The target is a carrier domain-containing protein from Polynucleobacter.

Target sequence: MLTFDNIISLIQDSLDGLYSASMIESKIQISDNTPLFGGQSNIDSMCFVALITDVEDGLCRSTGKDVFVVLSDIEELYPDSPVLTAGMLANYLVSLGND

Starting antibody Fv, numbered sequentially along each chain: VH: DVQLQESGPGLVKPSQSLSLTCTVTGYSIITKYFQNWIRQFPGNKLEWMGYIFYRRIIDYNPSLKSRISITRDTSKNQFFLQLNSVTTEDTATYYCAILGGPNNYWGQGTLVTVSA VL: DIVLTQSPTIMSVSPGEKVTLTCSASSSGWGFDPYWYQQKPGSSPKVWIYSNSKLASGVPARFSGSGSGTSYSLTISSMEAEDAASYFCLQADIAGATFGGGTKLELK

All structures and outcomes here are a model's predictions, plausible but not verified by measurement.

The first mutant changes heavy-chain glycine 101 to arginine and light-chain tyrosine 50 to asparagine. The modelled interaction gets weaker, so the starting design remains the parent. Arg101 reaches target Asp44, but without a salt bridge. Meanwhile light-chain Asp33 loses its hydrogen bonds to target Ser45, a loss that new contacts from light-chain Phe32 apparently do not offset.

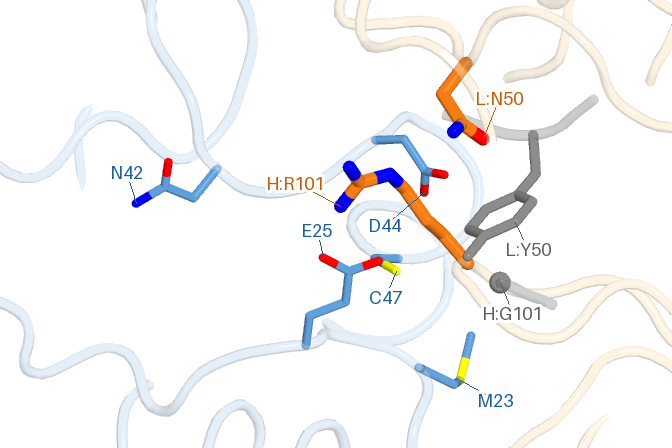
Heavy-chain glycine 101 to arginine and light-chain tyrosine 50 to asparagine, with old side chains gray, new ones orange, and target residues including Met23, Glu25 and Asp44 blue. The close-ups each come from a single predicted structure, whose polar contacts are dashed; some don't hold up in repeat predictions, and the text doesn't count them.

Next, heavy-chain glycine 100 and light-chain isoleucine 94 both go to tyrosine. The predicted effect is strongly negative. In the parent, Gly100 lies beside target Met23 and Met46, and Ile94 rests against target Ile52, Val69 and Leu71. The rings may crowd these hydrophobic sites, but the mutant cannot be placed reliably.

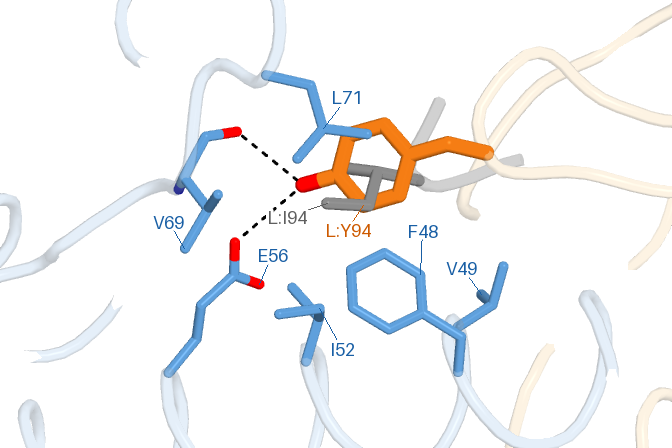
Light-chain isoleucine 94 to tyrosine, with target Val49, Ile52, Val69 and Leu71.

Mutating heavy-chain phenylalanine 53 to isoleucine and arginine 56 to asparagine leaves predicted binding about the same. Ile53 keeps the ring's contact with target Thr53 but not with Ala50 or Asp54, and Asn56 lets go of target Asp57. Those contacts seem dispensable here, and the parent stays.

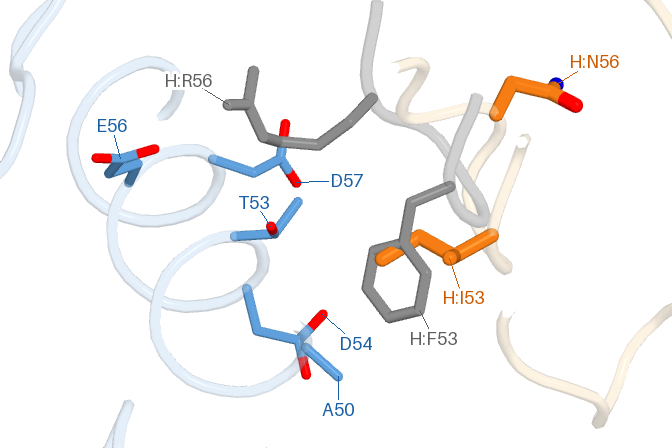
Heavy-chain phenylalanine 53 to isoleucine and arginine 56 to asparagine, with target Ala50, Thr53, Asp54 and Asp57.

With heavy-chain phenylalanine 34 to threonine and light-chain aspartate 93 to valine, the antibody is much less likely to bind, by the model. Phe34 covers target Met23, Val49 and Ala50, whereas Asp93 only grazes Val49. Losing that hydrophobic cover is the likelier cause, though there is no dependable mutant structure to confirm it.

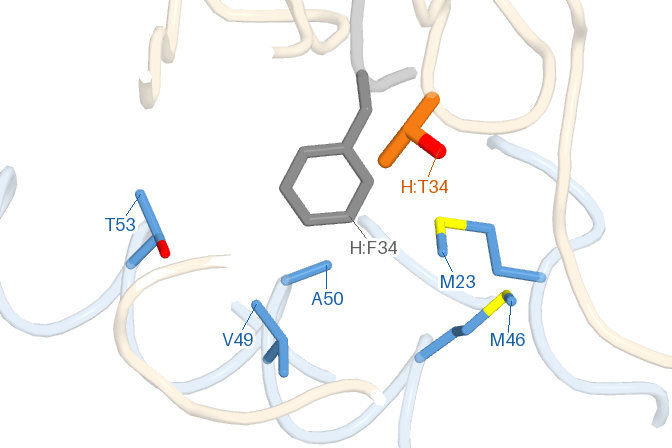
Heavy-chain phenylalanine 34 to threonine, with target Met23, Val49 and Ala50.

Heavy-chain arginine 56 to methionine, paired with light-chain serine 51 to glycine, is computed to be roughly neutral and is not kept. Met56 gives up target Asp57, and Gly51 lacks the hydroxyl that bonds to target Asp44. Gains elsewhere, including a salt bridge from heavy-chain Arg55 to target Asp54, may compensate.

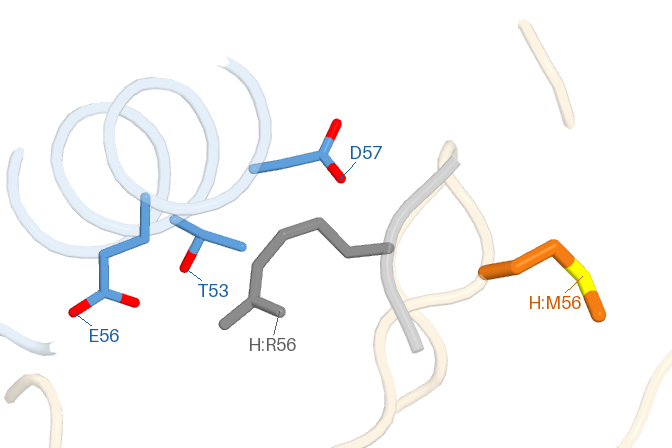
Heavy-chain arginine 56 to methionine, with target Thr53, Glu56 and Asp57.

Heavy-chain arginine 56 to asparagine, with light-chain alanine 92 to methionine, is predicted to boost binding greatly. Ala92 touches only target Met46, while the longer, nonpolar Met92 also reaches Val49. Heavy-chain Tyr33 gains a hydrogen bond to the backbone of target Leu18. Asn56 has no lasting contact and also appears in an earlier neutral mutant, so Met92 is the more plausible contributor, though it is not tested alone. This mutant becomes the parent.

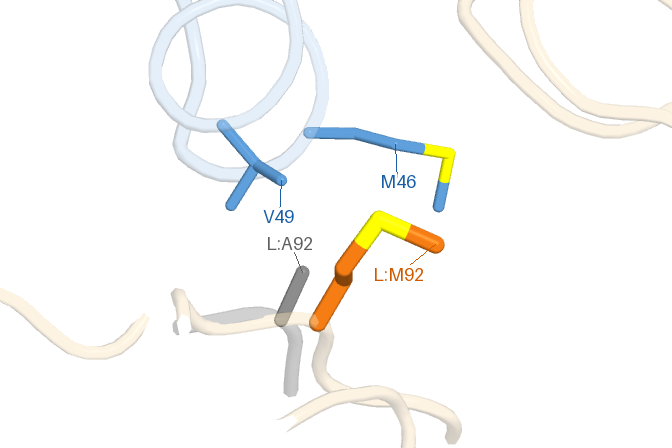
Light-chain alanine 92 to methionine, with target Met46 and Val49.

The next mutant combines heavy-chain threonine 31 to glycine, phenylalanine 53 to tryptophan and glycine 101 to aspartate with light-chain tyrosine 35 to lysine. The modelled interaction gets far weaker, and no trustworthy arrangement emerges. The parent's Tyr35 hydrogen-bonds to target Asp44 and lies against Met46, a double role that lysine may fill poorly, but any of the four mutations could be responsible.

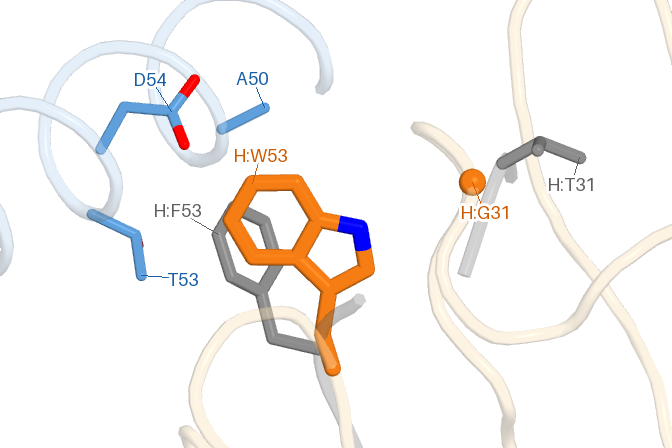
Heavy-chain phenylalanine 53 to tryptophan and threonine 31 to glycine, overlaid on the parent's pose, with target Ala50, Thr53 and Asp54.

Changing heavy-chain proline 102 to tyrosine and light-chain glycine 31 to tryptophan is computed to be unfavorable. Both rings add contact, Tyr102 along target Ser22 through Glu25 and Trp31 with target Phe37, Leu71, Ser72 and Ile74. Heavy-chain Tyr33, however, moves its hydrogen bond from the backbone of target Leu18 to that of Ala21. The contacts do not clearly explain the decline.

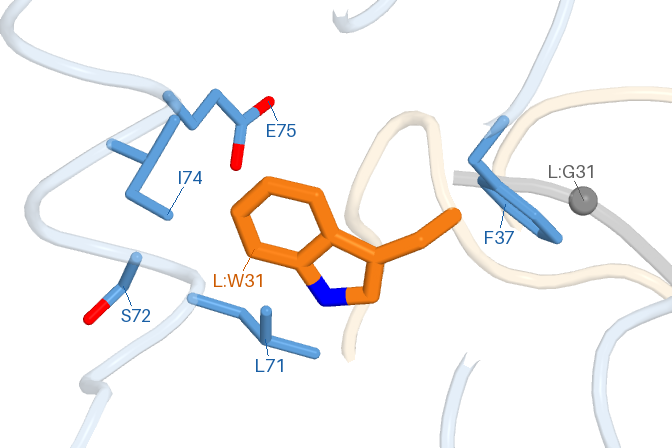
Light-chain glycine 31 to tryptophan, with target Phe37, Leu71, Ser72 and Ile74.

Heavy-chain tyrosine 54 to glutamine comes with three light-chain mutations: methionine 92 to threonine, isoleucine 94 to leucine and alanine 97 to tryptophan. The predicted effect is positive, and all four enter the parent. Thr92 gives up target Val49 but hydrogen-bonds to Ser45 and the Met46 backbone, while Leu94 picks up target Val49 and Val69. Trp97 reaches target Met46, which the alanine does not, and Gln54 preserves a hydrogen bond to target Asp54. Enclosing Met46 while satisfying nearby polar groups may account for the joint gain.

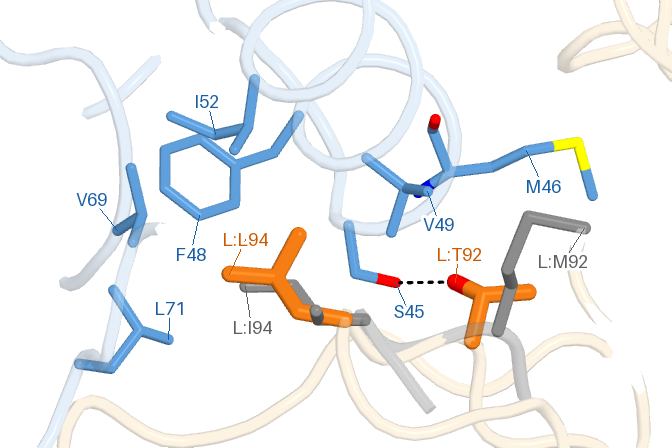
Light-chain isoleucine 94 to leucine and methionine 92 to threonine, with target Ser45, Met46, Val49 and Ile52.

Heavy-chain lysine 32 to tyrosine, with light-chain alanine 95 to threonine, is predicted to diminish binding. In the parent, Lys32 lies against target Gly17 and Leu18 and forms a salt bridge with Asp54, and Tyr32 keeps none of this. Position 95 has no stable contact in either form, which points to the lost lysine.

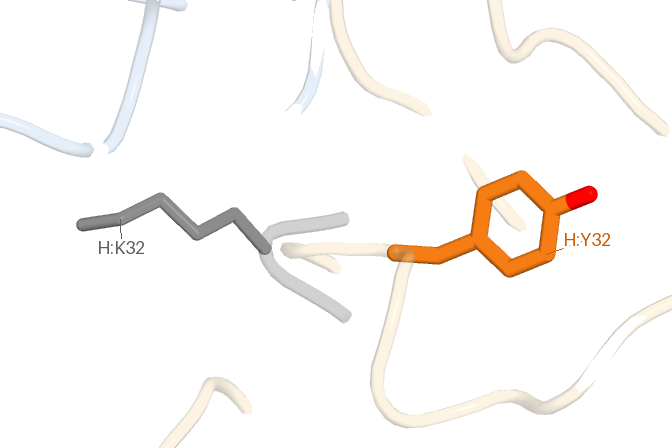
Heavy-chain lysine 32 to tyrosine, with the parent overlaid on the mutant's pose and no target residue near enough to draw.

Another mutant carries heavy-chain tyrosine 33 to isoleucine, isoleucine 57 to phenylalanine and asparagine 103 to lysine, plus light-chain glycine 29 to methionine. By the model, it is less likely to bind. The hydrogen bonds from Tyr33 and Asn103 to the target backbone at Ala21 and Ser22 both disappear. Phe57 keeps the same neighbors, and Met29 adds contact with target Glu75, apparently too little in exchange.

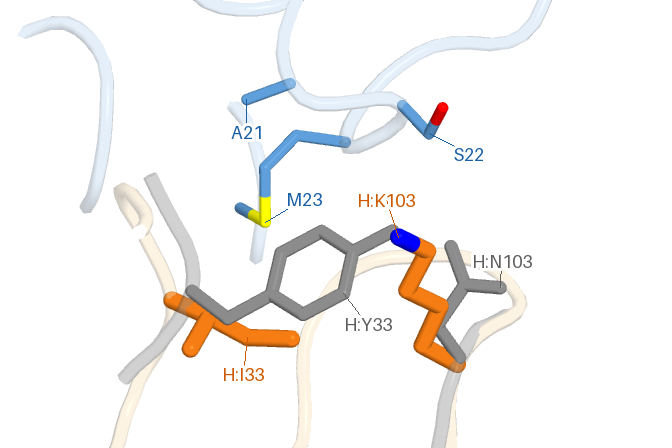
Heavy-chain tyrosine 33 to isoleucine and asparagine 103 to lysine, with target Ala21, Ser22 and Met23.

Heavy-chain asparagine 56 to arginine and isoleucine 57 to threonine, together with light-chain tryptophan 30 to isoleucine and aspartate 33 to asparagine, are computed to be highly unfavorable. Trp30 spreads over a largely hydrophobic target patch, including Phe37, Ile74, Pro82 and Leu84, and bonds to the Ser81 backbone. Ile30 retains only Phe37. Asn33 also drops the bond to target Ser45, and Thr57 loses target Asp57. A new salt bridge from Arg56 to Asp57 does not rescue the mutant.

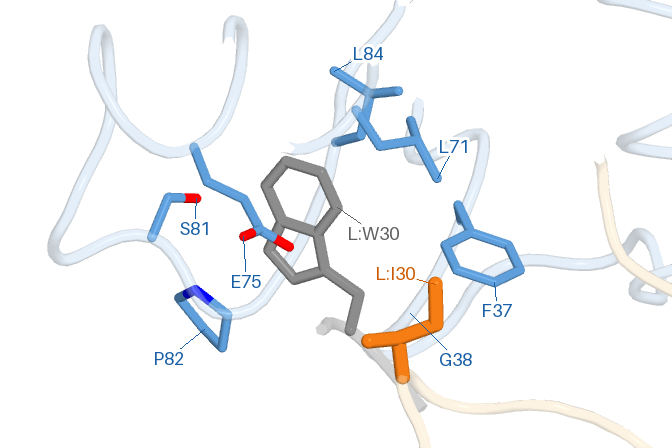
Light-chain tryptophan 30 to isoleucine, with target Phe37, Ser81, Pro82 and Leu84.

Heavy-chain tyrosine 33 to arginine, with light-chain threonine 92 to isoleucine, leaves the modelled interaction essentially unchanged, and the parent stands. Arg33 keeps the hydrogen bond to the backbone of target Ala21 and adds one to Ser22, suggesting that a donor matters more here than a ring. Ile92 trades the threonine's hydrogen bonds for nonpolar contact extending to target Val49.

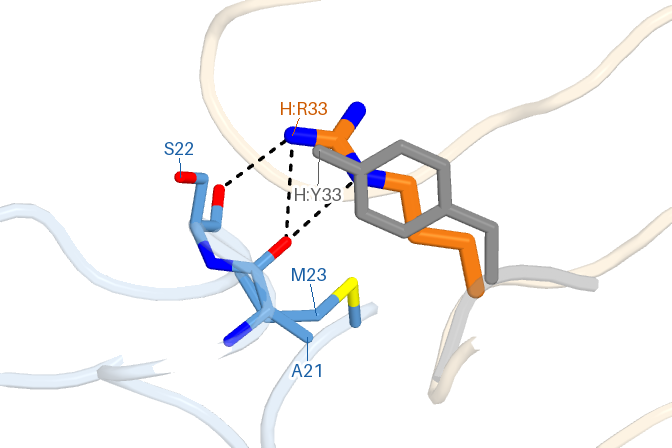
Heavy-chain tyrosine 33 to arginine, with target Ala21, Ser22 and Met23.

Next come heavy-chain tyrosine 33 to proline, tyrosine 51 to valine and phenylalanine 53 to methionine, with light-chain serine 51 to tyrosine. The set is predicted to diminish binding sharply. Proline cannot donate the hydrogen bond to target Ala21. Heavy-chain Phe34 also slips off target Met46 and Val49, and heavy-chain Arg55 loses its salt bridge to target Asp57. These losses seem to outweigh the bonds from light-chain Tyr51 to the target backbone at Asn42 and Asp44.

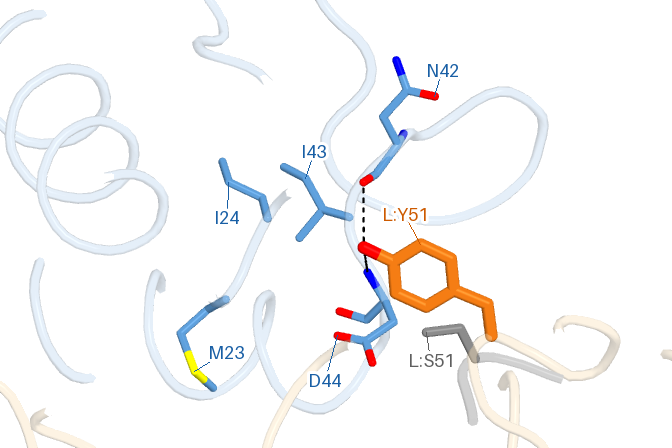
Light-chain serine 51 to tyrosine, with target Asn42, Ile43 and Asp44.

With heavy-chain phenylalanine 53 to tyrosine and aspartate 59 to tyrosine, the modelled interaction gets stronger. Tyr53 still sits against target Ala50 and Thr53 and adds a hydrogen bond to Asp54. Tyr59 bonds to target Glu56, whereas the aspartate has no stable partner. Hydroxyl donors suit this acidic helix, and removing a negative charge may help too. Both mutations are carried forward.

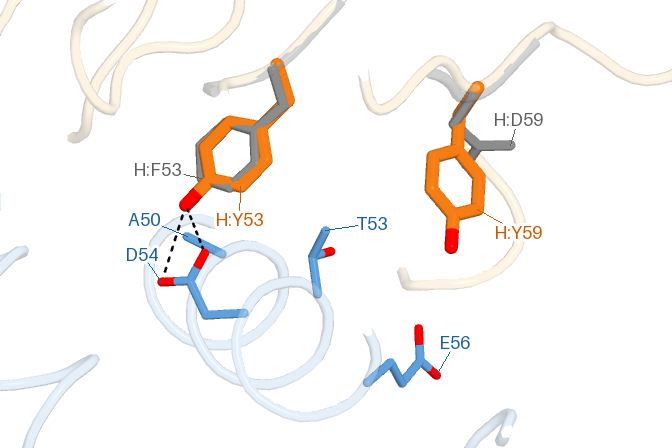
Heavy-chain phenylalanine 53 to tyrosine and aspartate 59 to tyrosine, with target Ala50, Thr53, Asp54 and Glu56.

For heavy-chain leucine 99 to proline and light-chain glycine 29 to histidine, the predicted effect is strongly negative. His29 gains a hydrogen bond to target Glu75, but Pro99 nearly loses the leucine's contact with target Met46. Adding a proline or replacing a glycine could also strain the loops.

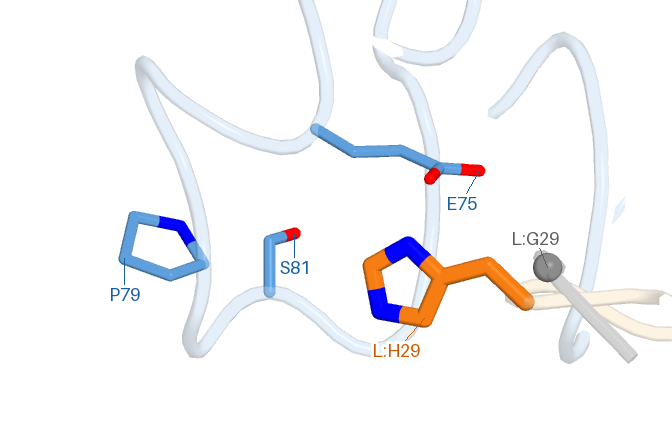
Light-chain glycine 29 to histidine, with target Glu75, Pro79 and Ser81.

Heavy-chain glycine 100 to leucine, with light-chain tryptophan 97 to tyrosine, makes binding far less likely, by the model. Leu100 presses against target Met23 and Met46, which the glycine only brushes, but Tyr97 hardly reaches Met46 and heavy-chain Phe34 loses it. As with the earlier tyrosine, bulk at position 100 may crowd the site, although the smaller ring at 97 could share the blame.

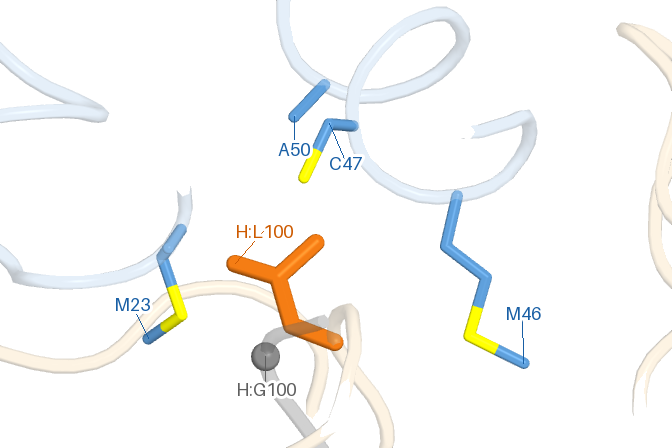
Heavy-chain glycine 100 to leucine, with target Met23, Met46, Cys47 and Ala50.

The best design overall is the standing parent, with heavy-chain Tyr53, Gln54, Asn56 and Tyr59 and light-chain Thr92, Leu94 and Trp97. The model is confident in its interface and finds it much more likely to bind than the starting antibody.

Final sequences: VH: DVQLQESGPGLVKPSQSLSLTCTVTGYSIITKYFQNWIRQFPGNKLEWMGYIYQRNIIYYNPSLKSRISITRDTSKNQFFLQLNSVTTEDTATYYCAILGGPNNYWGQGTLVTVSA VL: DIVLTQSPTIMSVSPGEKVTLTCSASSSGWGFDPYWYQQKPGSSPKVWIYSNSKLASGVPARFSGSGSGTSYSLTISSMEAEDAASYFCLQTDLAGWTFGGGTKLELK

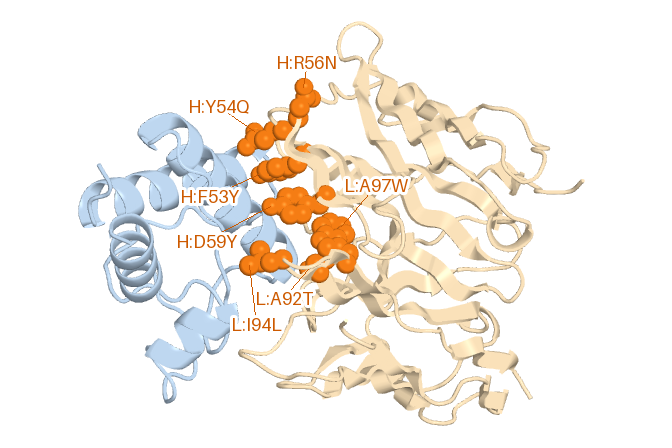
The whole final complex, with the target pale blue, the binder pale orange and side chains that differ from the start as orange spheres.

The predictions favor hydrophobic cover over target Met46, Val49 and Ile52, supplied by heavy-chain Phe34 and Leu99 and light-chain Leu94 and Trp97, and a large aromatic at light-chain 30 for the patch around target Phe37. Light-chain 92 appears to want more than alanine, whether a longer nonpolar reach or a hydrogen-bonding threonine. Nearby, light-chain Asp33 and Tyr35 provide polar partners for target Ser45 and Asp44.

Along the target's acidic Asp54, Glu56 and Asp57, the model prefers positive charges and hydrogen-bond donors, such as heavy-chain Lys32, Tyr53, Arg55 and Tyr59. Donors at heavy-chain 33 and 103 suit the target backbone at Ala21 and Ser22. Because the mutations come in groups, these assignments are inferences. The predictions argue against bulk at heavy-chain 100, charges at heavy-chain 101, prolines at heavy-chain 33 or 99, and shrinking the aromatics at heavy-chain 34 or light-chain 30 and 97.